Biochemist: What is the target, and where does the binder sit?

Structural biologist: It is a bacterial GIY-YIG nuclease family protein. A nanobody covers a patch of strands, with neighbouring helices and loops. Every structure and binding outcome here is computed, not measured.

Biochemist: The target sequence is: MAWVYILRCADGSYYVGSTRNLAARVDQHNAGSGATYTRTRRPVELVFFEETDSIAEAYAWEKRIQGWSRVKREALIRRDFEGLKGLGKHRVEPG

The starting nanobody, numbered sequentially along its chain, is: EVQLVESGGGLVQAGGSLRLSCVASGIILRGYITAWYRQPPGNERDWVATIYKNTILYADSVKGRFTVSRDNAKNTLYLQMNSLEPEDTATYYCWDSRDAIWGQGTLVTVSS

Here is the predicted structure of the unmutated complex.
Amino acid sequence: MAWVYILRCADGSYYVGSTRNLAARVDQHNAGSGATYTRTRRPVELVFFEETDSIAEAYAWEKRIQGWSRVKREALIRRDFEGLKGLGKHRVEPG
Amino acid sequence: EVQLVESGGGLVQAGGSLRLSCVASGIILRGYITAWYRQPPGNERDWVATIYKNTILYADSVKGRFTVSRDNAKNTLYLQMNSLEPEDTATYYCWDSRDAIWGQGTLVTVSS
Repeated sequence: MAWVYILRCADGSYYVGSTRNLAARVDQHNAGSGATYTRTRRPVELVFFEETDSIAEAYAWEKRIQGWSRVKREALIRRDFEGLKGLGKHRVEPG
Repeated sequence: EVQLVESGGGLVQAGGSLRLSCVASGIILRGYITAWYRQPPGNERDWVATIYKNTILYADSVKGRFTVSRDNAKNTLYLQMNSLEPEDTATYYCWDSRDAIWGQGTLVTVSS
């Protein structure tokens, strides 16, 4: 069991990660011990997460989402996939 | 438009309990990630708990003492706070992921 997730940082930027323990990881980010990127951009908000069967799958999703535009990440956060028709749709693939 | 309204805060002695409510309009809470945050006086906002579908996550500092629940018929998020400590003193905020909006907050003061 693993998770891919998105944090919204205080400066409005997004951080995408993967983990085996989501609650502990969110705590780490907000305590300033998560990642260099988020340490200086706290507080952070957990705006998206999905469970995956393995950490390898979660990591694959992390890498894929990191390549998306801000608009596409925001559409994922809002669960507005029909609003993404024609806008980078071929880059949104599960698995 | 999306609105979140927190209520239920107040003054309570250490060891006591409070139940906070967050009534939402313009969004169906069940469909999105919703969360409780808190801001202690003079400090930054801290994450408390998150709920999405059947997944509930708690910060380590509140696990076992706080319980999140959601009443879908009332479109309301709850935070049951038990075994309160002075360190729990903060303004508590409801938050949703769709629009990343905050309520106005409800103040909880825990006296020793």

In the nanobody, T55 in CDR2 rests on target F49, and W95 in CDR3 on target E45 and V47. Would you keep T55W/W95R or drop it?

Structural biologist: Drop it; predicted binding suffers badly against the parent, our best design so far. No reliable pose emerges. Crowding at 55 or losing the ring at 95 could be responsible.

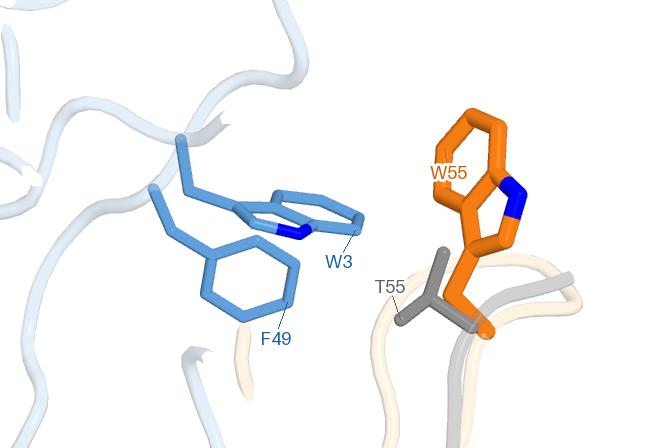
T55W on the parent's pose near target W3 and F49, with old side chains gray, new ones orange and target residues blue throughout. Each close-up shows one of several predicted models, with close polar atoms joined by dashes; a bond that most other predictions lack is treated as absent in the text.

Biochemist: R98 in CDR3 lies against target R78. Does R98K bind better or worse?

Structural biologist: Far worse, by prediction, with no dependable pose. Lysine keeps the charge, so this parent may rely on arginine's flat guanidinium group.

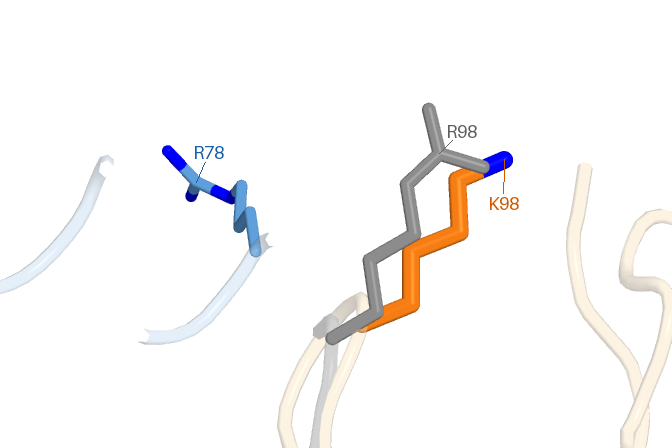
R98K on the parent's pose, beside target R78.

Biochemist: G31 in CDR1 grazes target R79. Does G31L/R98L, which again changes the residue against target R78, make a better binder?

Structural biologist: No, a worse one in the model, and its placement is uncertain. Losing arginine may hurt again, but neither mutation is isolated.

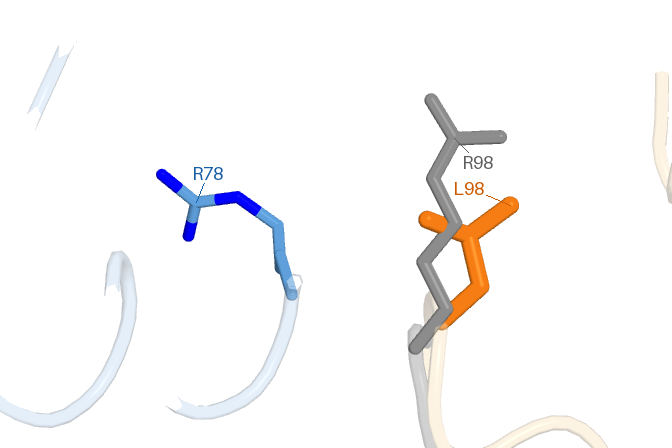
R98L beside target R78.

Biochemist: A100 in CDR3 just reaches target R8. Tell me if A100S compromises binding.

Structural biologist: Yes, predicted binding is compromised, and the pose becomes doubtful. Perhaps this spot prefers a nonpolar group, though so faint a contact explains little.

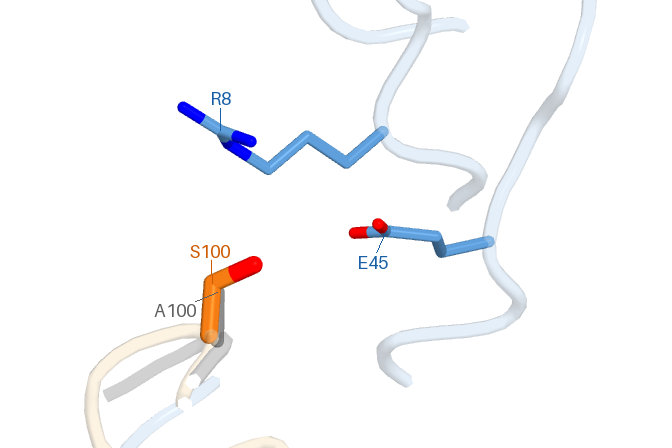
A100S on the parent's pose, near target R8 and E45.

Biochemist: Y52 in CDR2 touches target F49 and hydrogen-bonds to R79. The nanobody's T55 also meets target F49, and its S97, in CDR3, meets target V47. What happens with Y52K/T55V/S97K?

Structural biologist: Computed binding falls sharply, leaving no trustworthy pose. Lysine at 52 might repel target R79, but three simultaneous mutations obscure the cause.

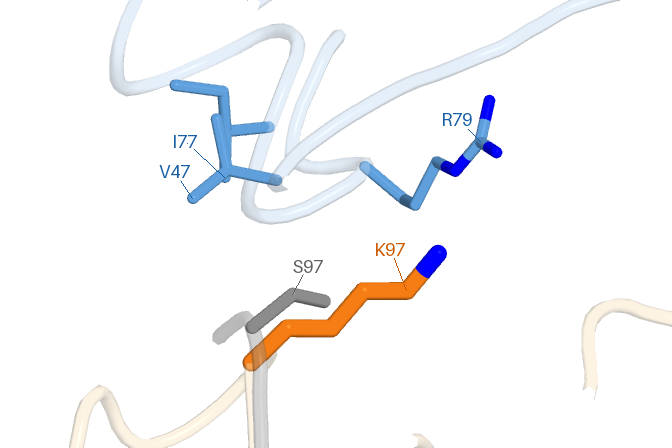
S97K on the parent's pose, near target V47, I77 and R79.

Biochemist: Would you keep S97L alone, replacing that serine against target V47?

Structural biologist: Drop it; predicted binding is far weaker, without a settled pose. Leucine beside valine sounds compatible, so I suspect a lack of room.

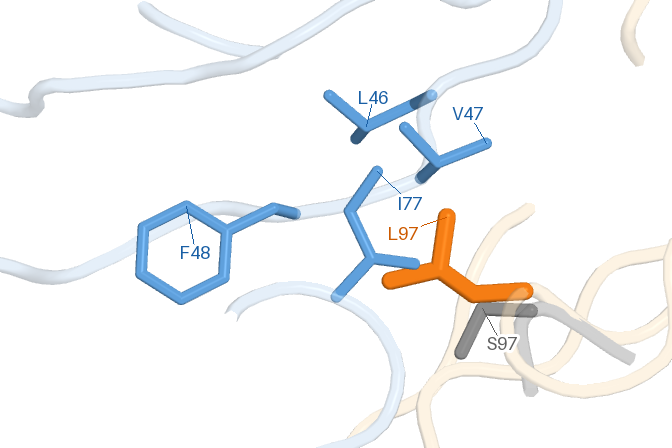
S97L on the parent's pose, near target L46, V47, F48 and I77.

Biochemist: G31 only brushes target R79. Is G31Y better or worse than the parent?

Structural biologist: Better; modelled binding improves, and this candidate becomes the parent. The tyrosine still only brushes target R79, so the contacts don't explain the gain.

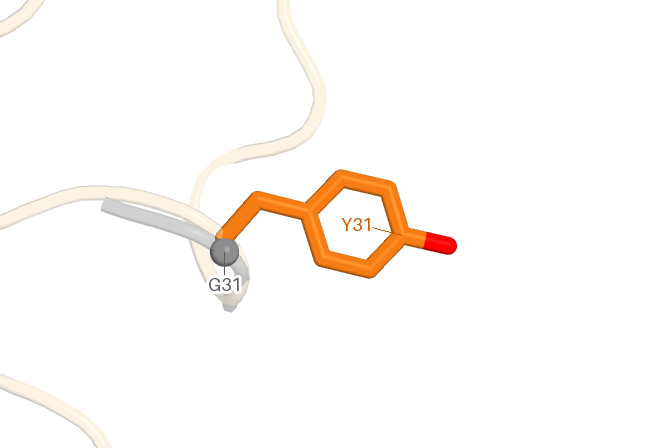
G31Y, with no target residue close enough to draw.

Biochemist: Y32 in CDR1 now skims target R78, A59 in CDR2 skims target D27, and R98 leans on target R78. Does Y32D/A59N/R98F make a better binder?

Structural biologist: No, a much worse one by prediction, with no clear pose. Aspartate might seem suited to a nearby arginine, but losing the nanobody's tyrosine or arginine could outweigh that.

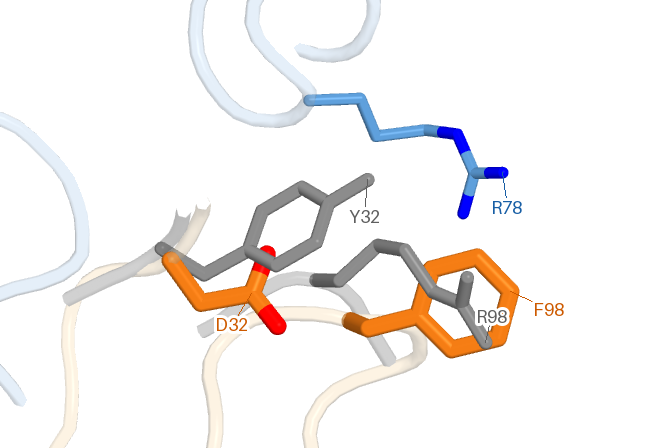
Y32D and R98F on the parent's pose, near target R78.

Biochemist: I33 in CDR1 sits on target V47, F48 and F49, while Y52 meets target F49 and hydrogen-bonds to R79. Tell me if I33L/Y52D compromises binding.

Structural biologist: It doesn't; it strengthens predicted binding, and both mutations carry forward. L33 adds target L46 to its contacts. D52 still touches target F49 and forms a salt bridge with R79. Elsewhere, the nanobody's Y31 gains target P94, and its Y32 packs against and hydrogen-bonds to target E93. Broader hydrophobic contact and charge pairing both plausibly help, but I can't divide the credit.

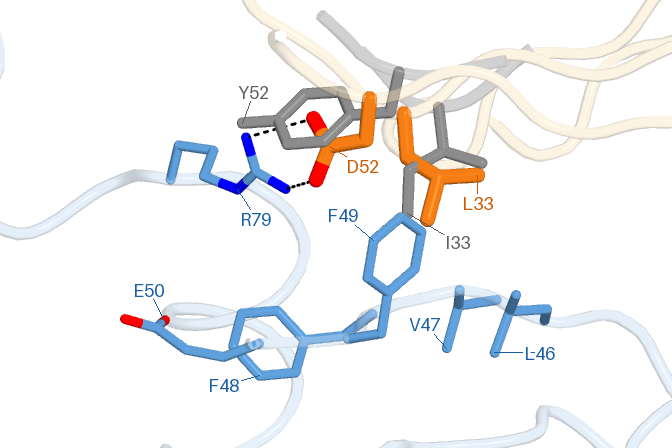
I33L and Y52D near target L46, V47, F48, F49, E50 and R79.

Biochemist: S97 still rests against target V47. What happens with S97H?

Structural biologist: Expected binding decreases steeply, and no convincing pose remains. Histidine is polar yet fails like leucine, which points toward size.

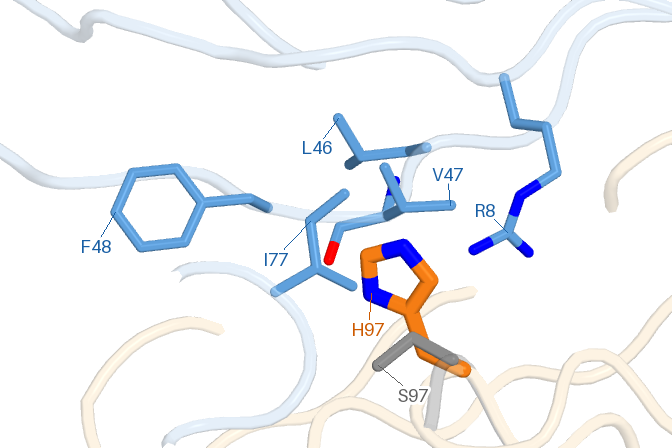
S97H on the parent's pose, near target R8, L46, V47, F48 and I77.

Biochemist: In this parent, R98 touches target R78 and forms a salt bridge with E93. Would you keep R98K here?

Structural biologist: Either way; predicted binding hardly shifts, so the parent stays. K98 loses the bridge and barely reaches target R78, while framework W102 picks up target E45. The same mutation was very costly earlier, so the improved interface may depend less on this arginine.

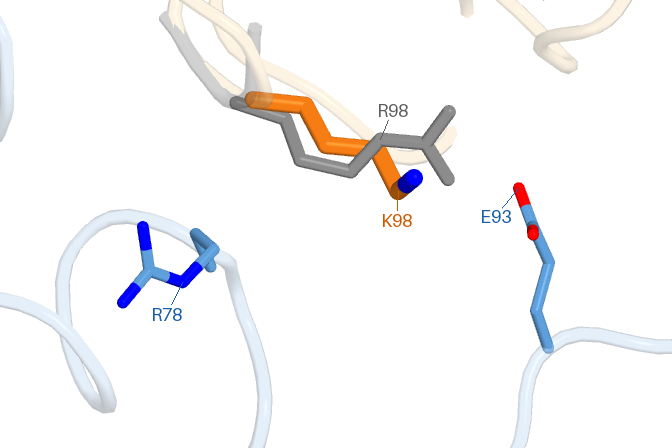
R98K near target R78 and E93.

Biochemist: Is S97F, putting an aromatic ring where serine meets target V47, better or worse?

Structural biologist: Much worse in the prediction, with no credible pose. That again suggests a space too tight for a large side chain.

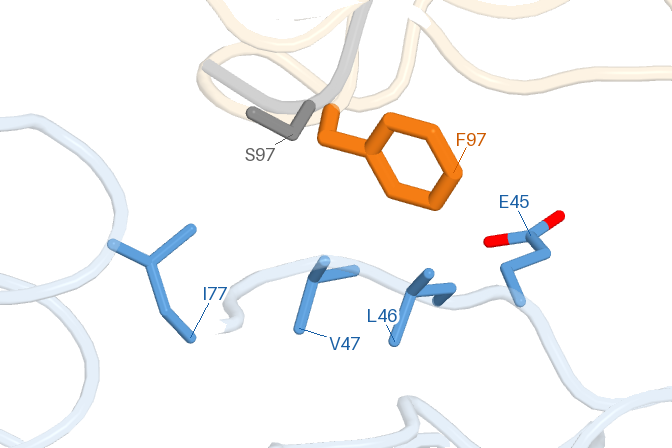
S97F on the parent's pose, near target E45, L46, V47 and I77.

Biochemist: Y32 now lies against target R79 and E93, hydrogen-bonding to R91 and E93. L33 covers target L46 through F49. Does Y32Q/L33V make a better binder?

Structural biologist: No, computed binding is far worse and the pose is unreliable. Glutamine lacks the ring and valine has less reach, so either may undercut CDR1's packing.

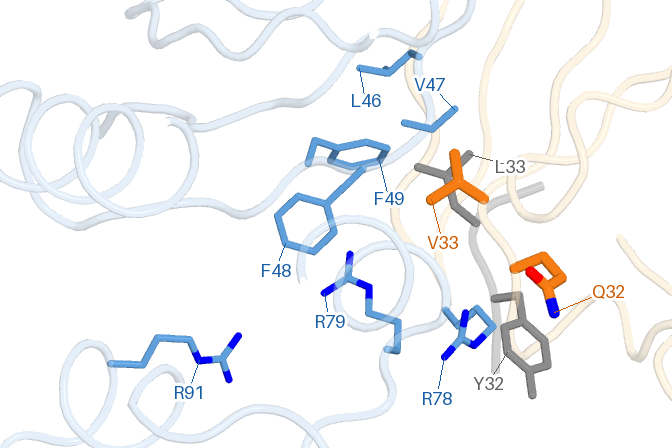
L33V and Y32Q near target L46 through F49, R78, R79 and R91.

Biochemist: Y31 contacts target R91 and P94, K53 in CDR2 sits near the like-charged target R79, and R98 meets target R78 and E93. Tell me if Y31I/K53R/R98T compromises binding.

Structural biologist: Yes, severely, according to the model, which cannot place it with confidence. The candidate gives up a helpful tyrosine and leaves the possible repulsion at 53, though no single cause is established.

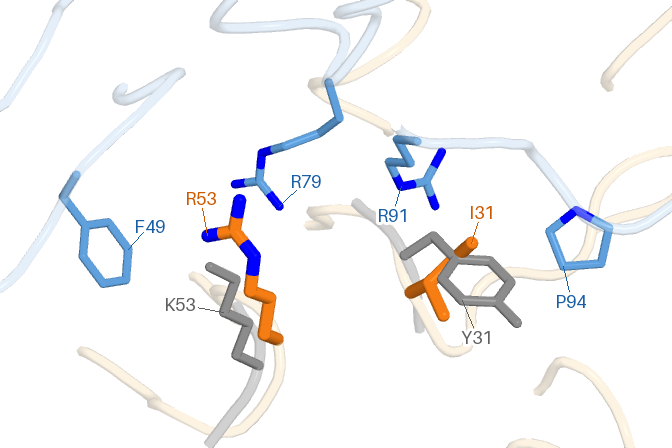
Y31I and K53R on the parent's pose, near target F49, R79, R91 and P94.

Biochemist: D52 pairs with target R79 and, like T55, touches target F49. S97 sits by target V47. What happens with D52E/T55S/S97R?

Structural biologist: Predicted binding drops a long way, with no firm pose. Arginine fits the pattern of excess bulk at 97, so this says little about the two conservative mutations.

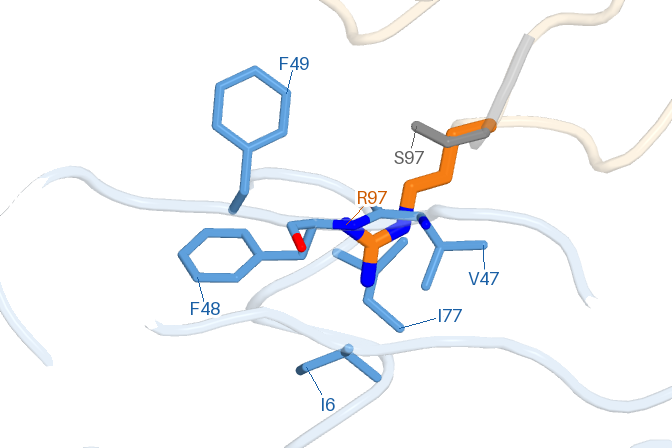
S97R on the parent's pose, near target I6, V47, F48, F49 and I77.

Biochemist: N54 in CDR2 has no steady target contact, R98 meets target R78 and E93, and A100 grazes target R8. Would you keep N54S/R98K/A100L?

Structural biologist: Keep it; predicted binding improves, and all three carry forward. L100 packs against target R8, S54 stays clear of the target, and K98 gives up the salt bridge. The nanobody's I28, in CDR1, gains packing and a backbone hydrogen bond with target E93. R98K alone was neutral on this parent, so leucine lying along the arginine's aliphatic stem is a plausible explanation, though it isn't isolated.

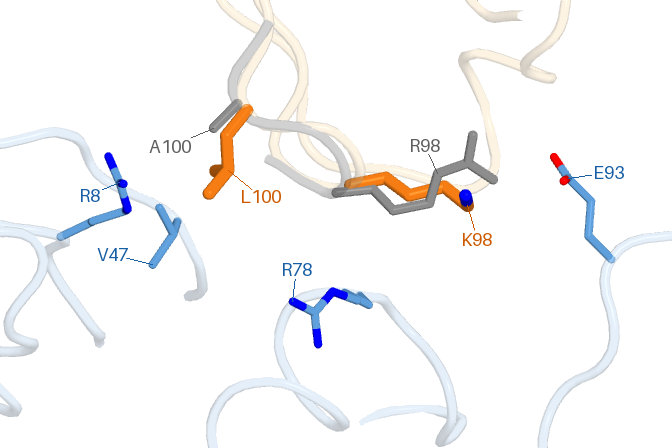
R98K and A100L near target R8, V47, R78 and E93.

Biochemist: Which design is best overall?

Structural biologist: That one, carrying G31Y/I33L/Y52D/N54S/R98K/A100L. It has a confidently modelled interface and is predicted to bind far better than the start.

Its sequence is: EVQLVESGGGLVQAGGSLRLSCVASGIILRYYLTAWYRQPPGNERDWVATIDKSTILYADSVKGRFTVSRDNAKNTLYLQMNSLEPEDTATYYCWDSKDLIWGQGTLVTVSS

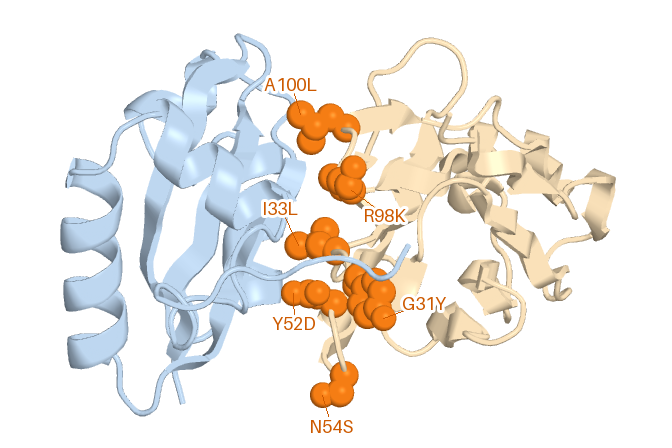
The final complex, with the target pale blue, the nanobody pale orange and side chains that differ from the start as orange spheres.

Biochemist: So what does this target want?

Structural biologist: The predictions favor hydrophobic cover over target L46 through F49, supplied by the nanobody's L33, L57 and W95, with T55 alongside. Framework Y37 meets target E45, while framework W47 and D60 hold the helix around target D27, although those three were never varied.

Around that core, they favor tyrosines at 31 and 32 against the target's R91 to P94 loop, aspartate at 52 opposite target R79, and leucine at 100 against target R8. Several of these preferences rest on combined mutations.

Above all, they favor keeping serine at 97, where every larger residue tried, alone or in combination, fares far worse. Avoid serine at 100, and be wary of removing the rings at 32 and 95. At 98, lysine is tolerated only in the improved interface, and every candidate with an uncharged residue there has weaker predicted binding.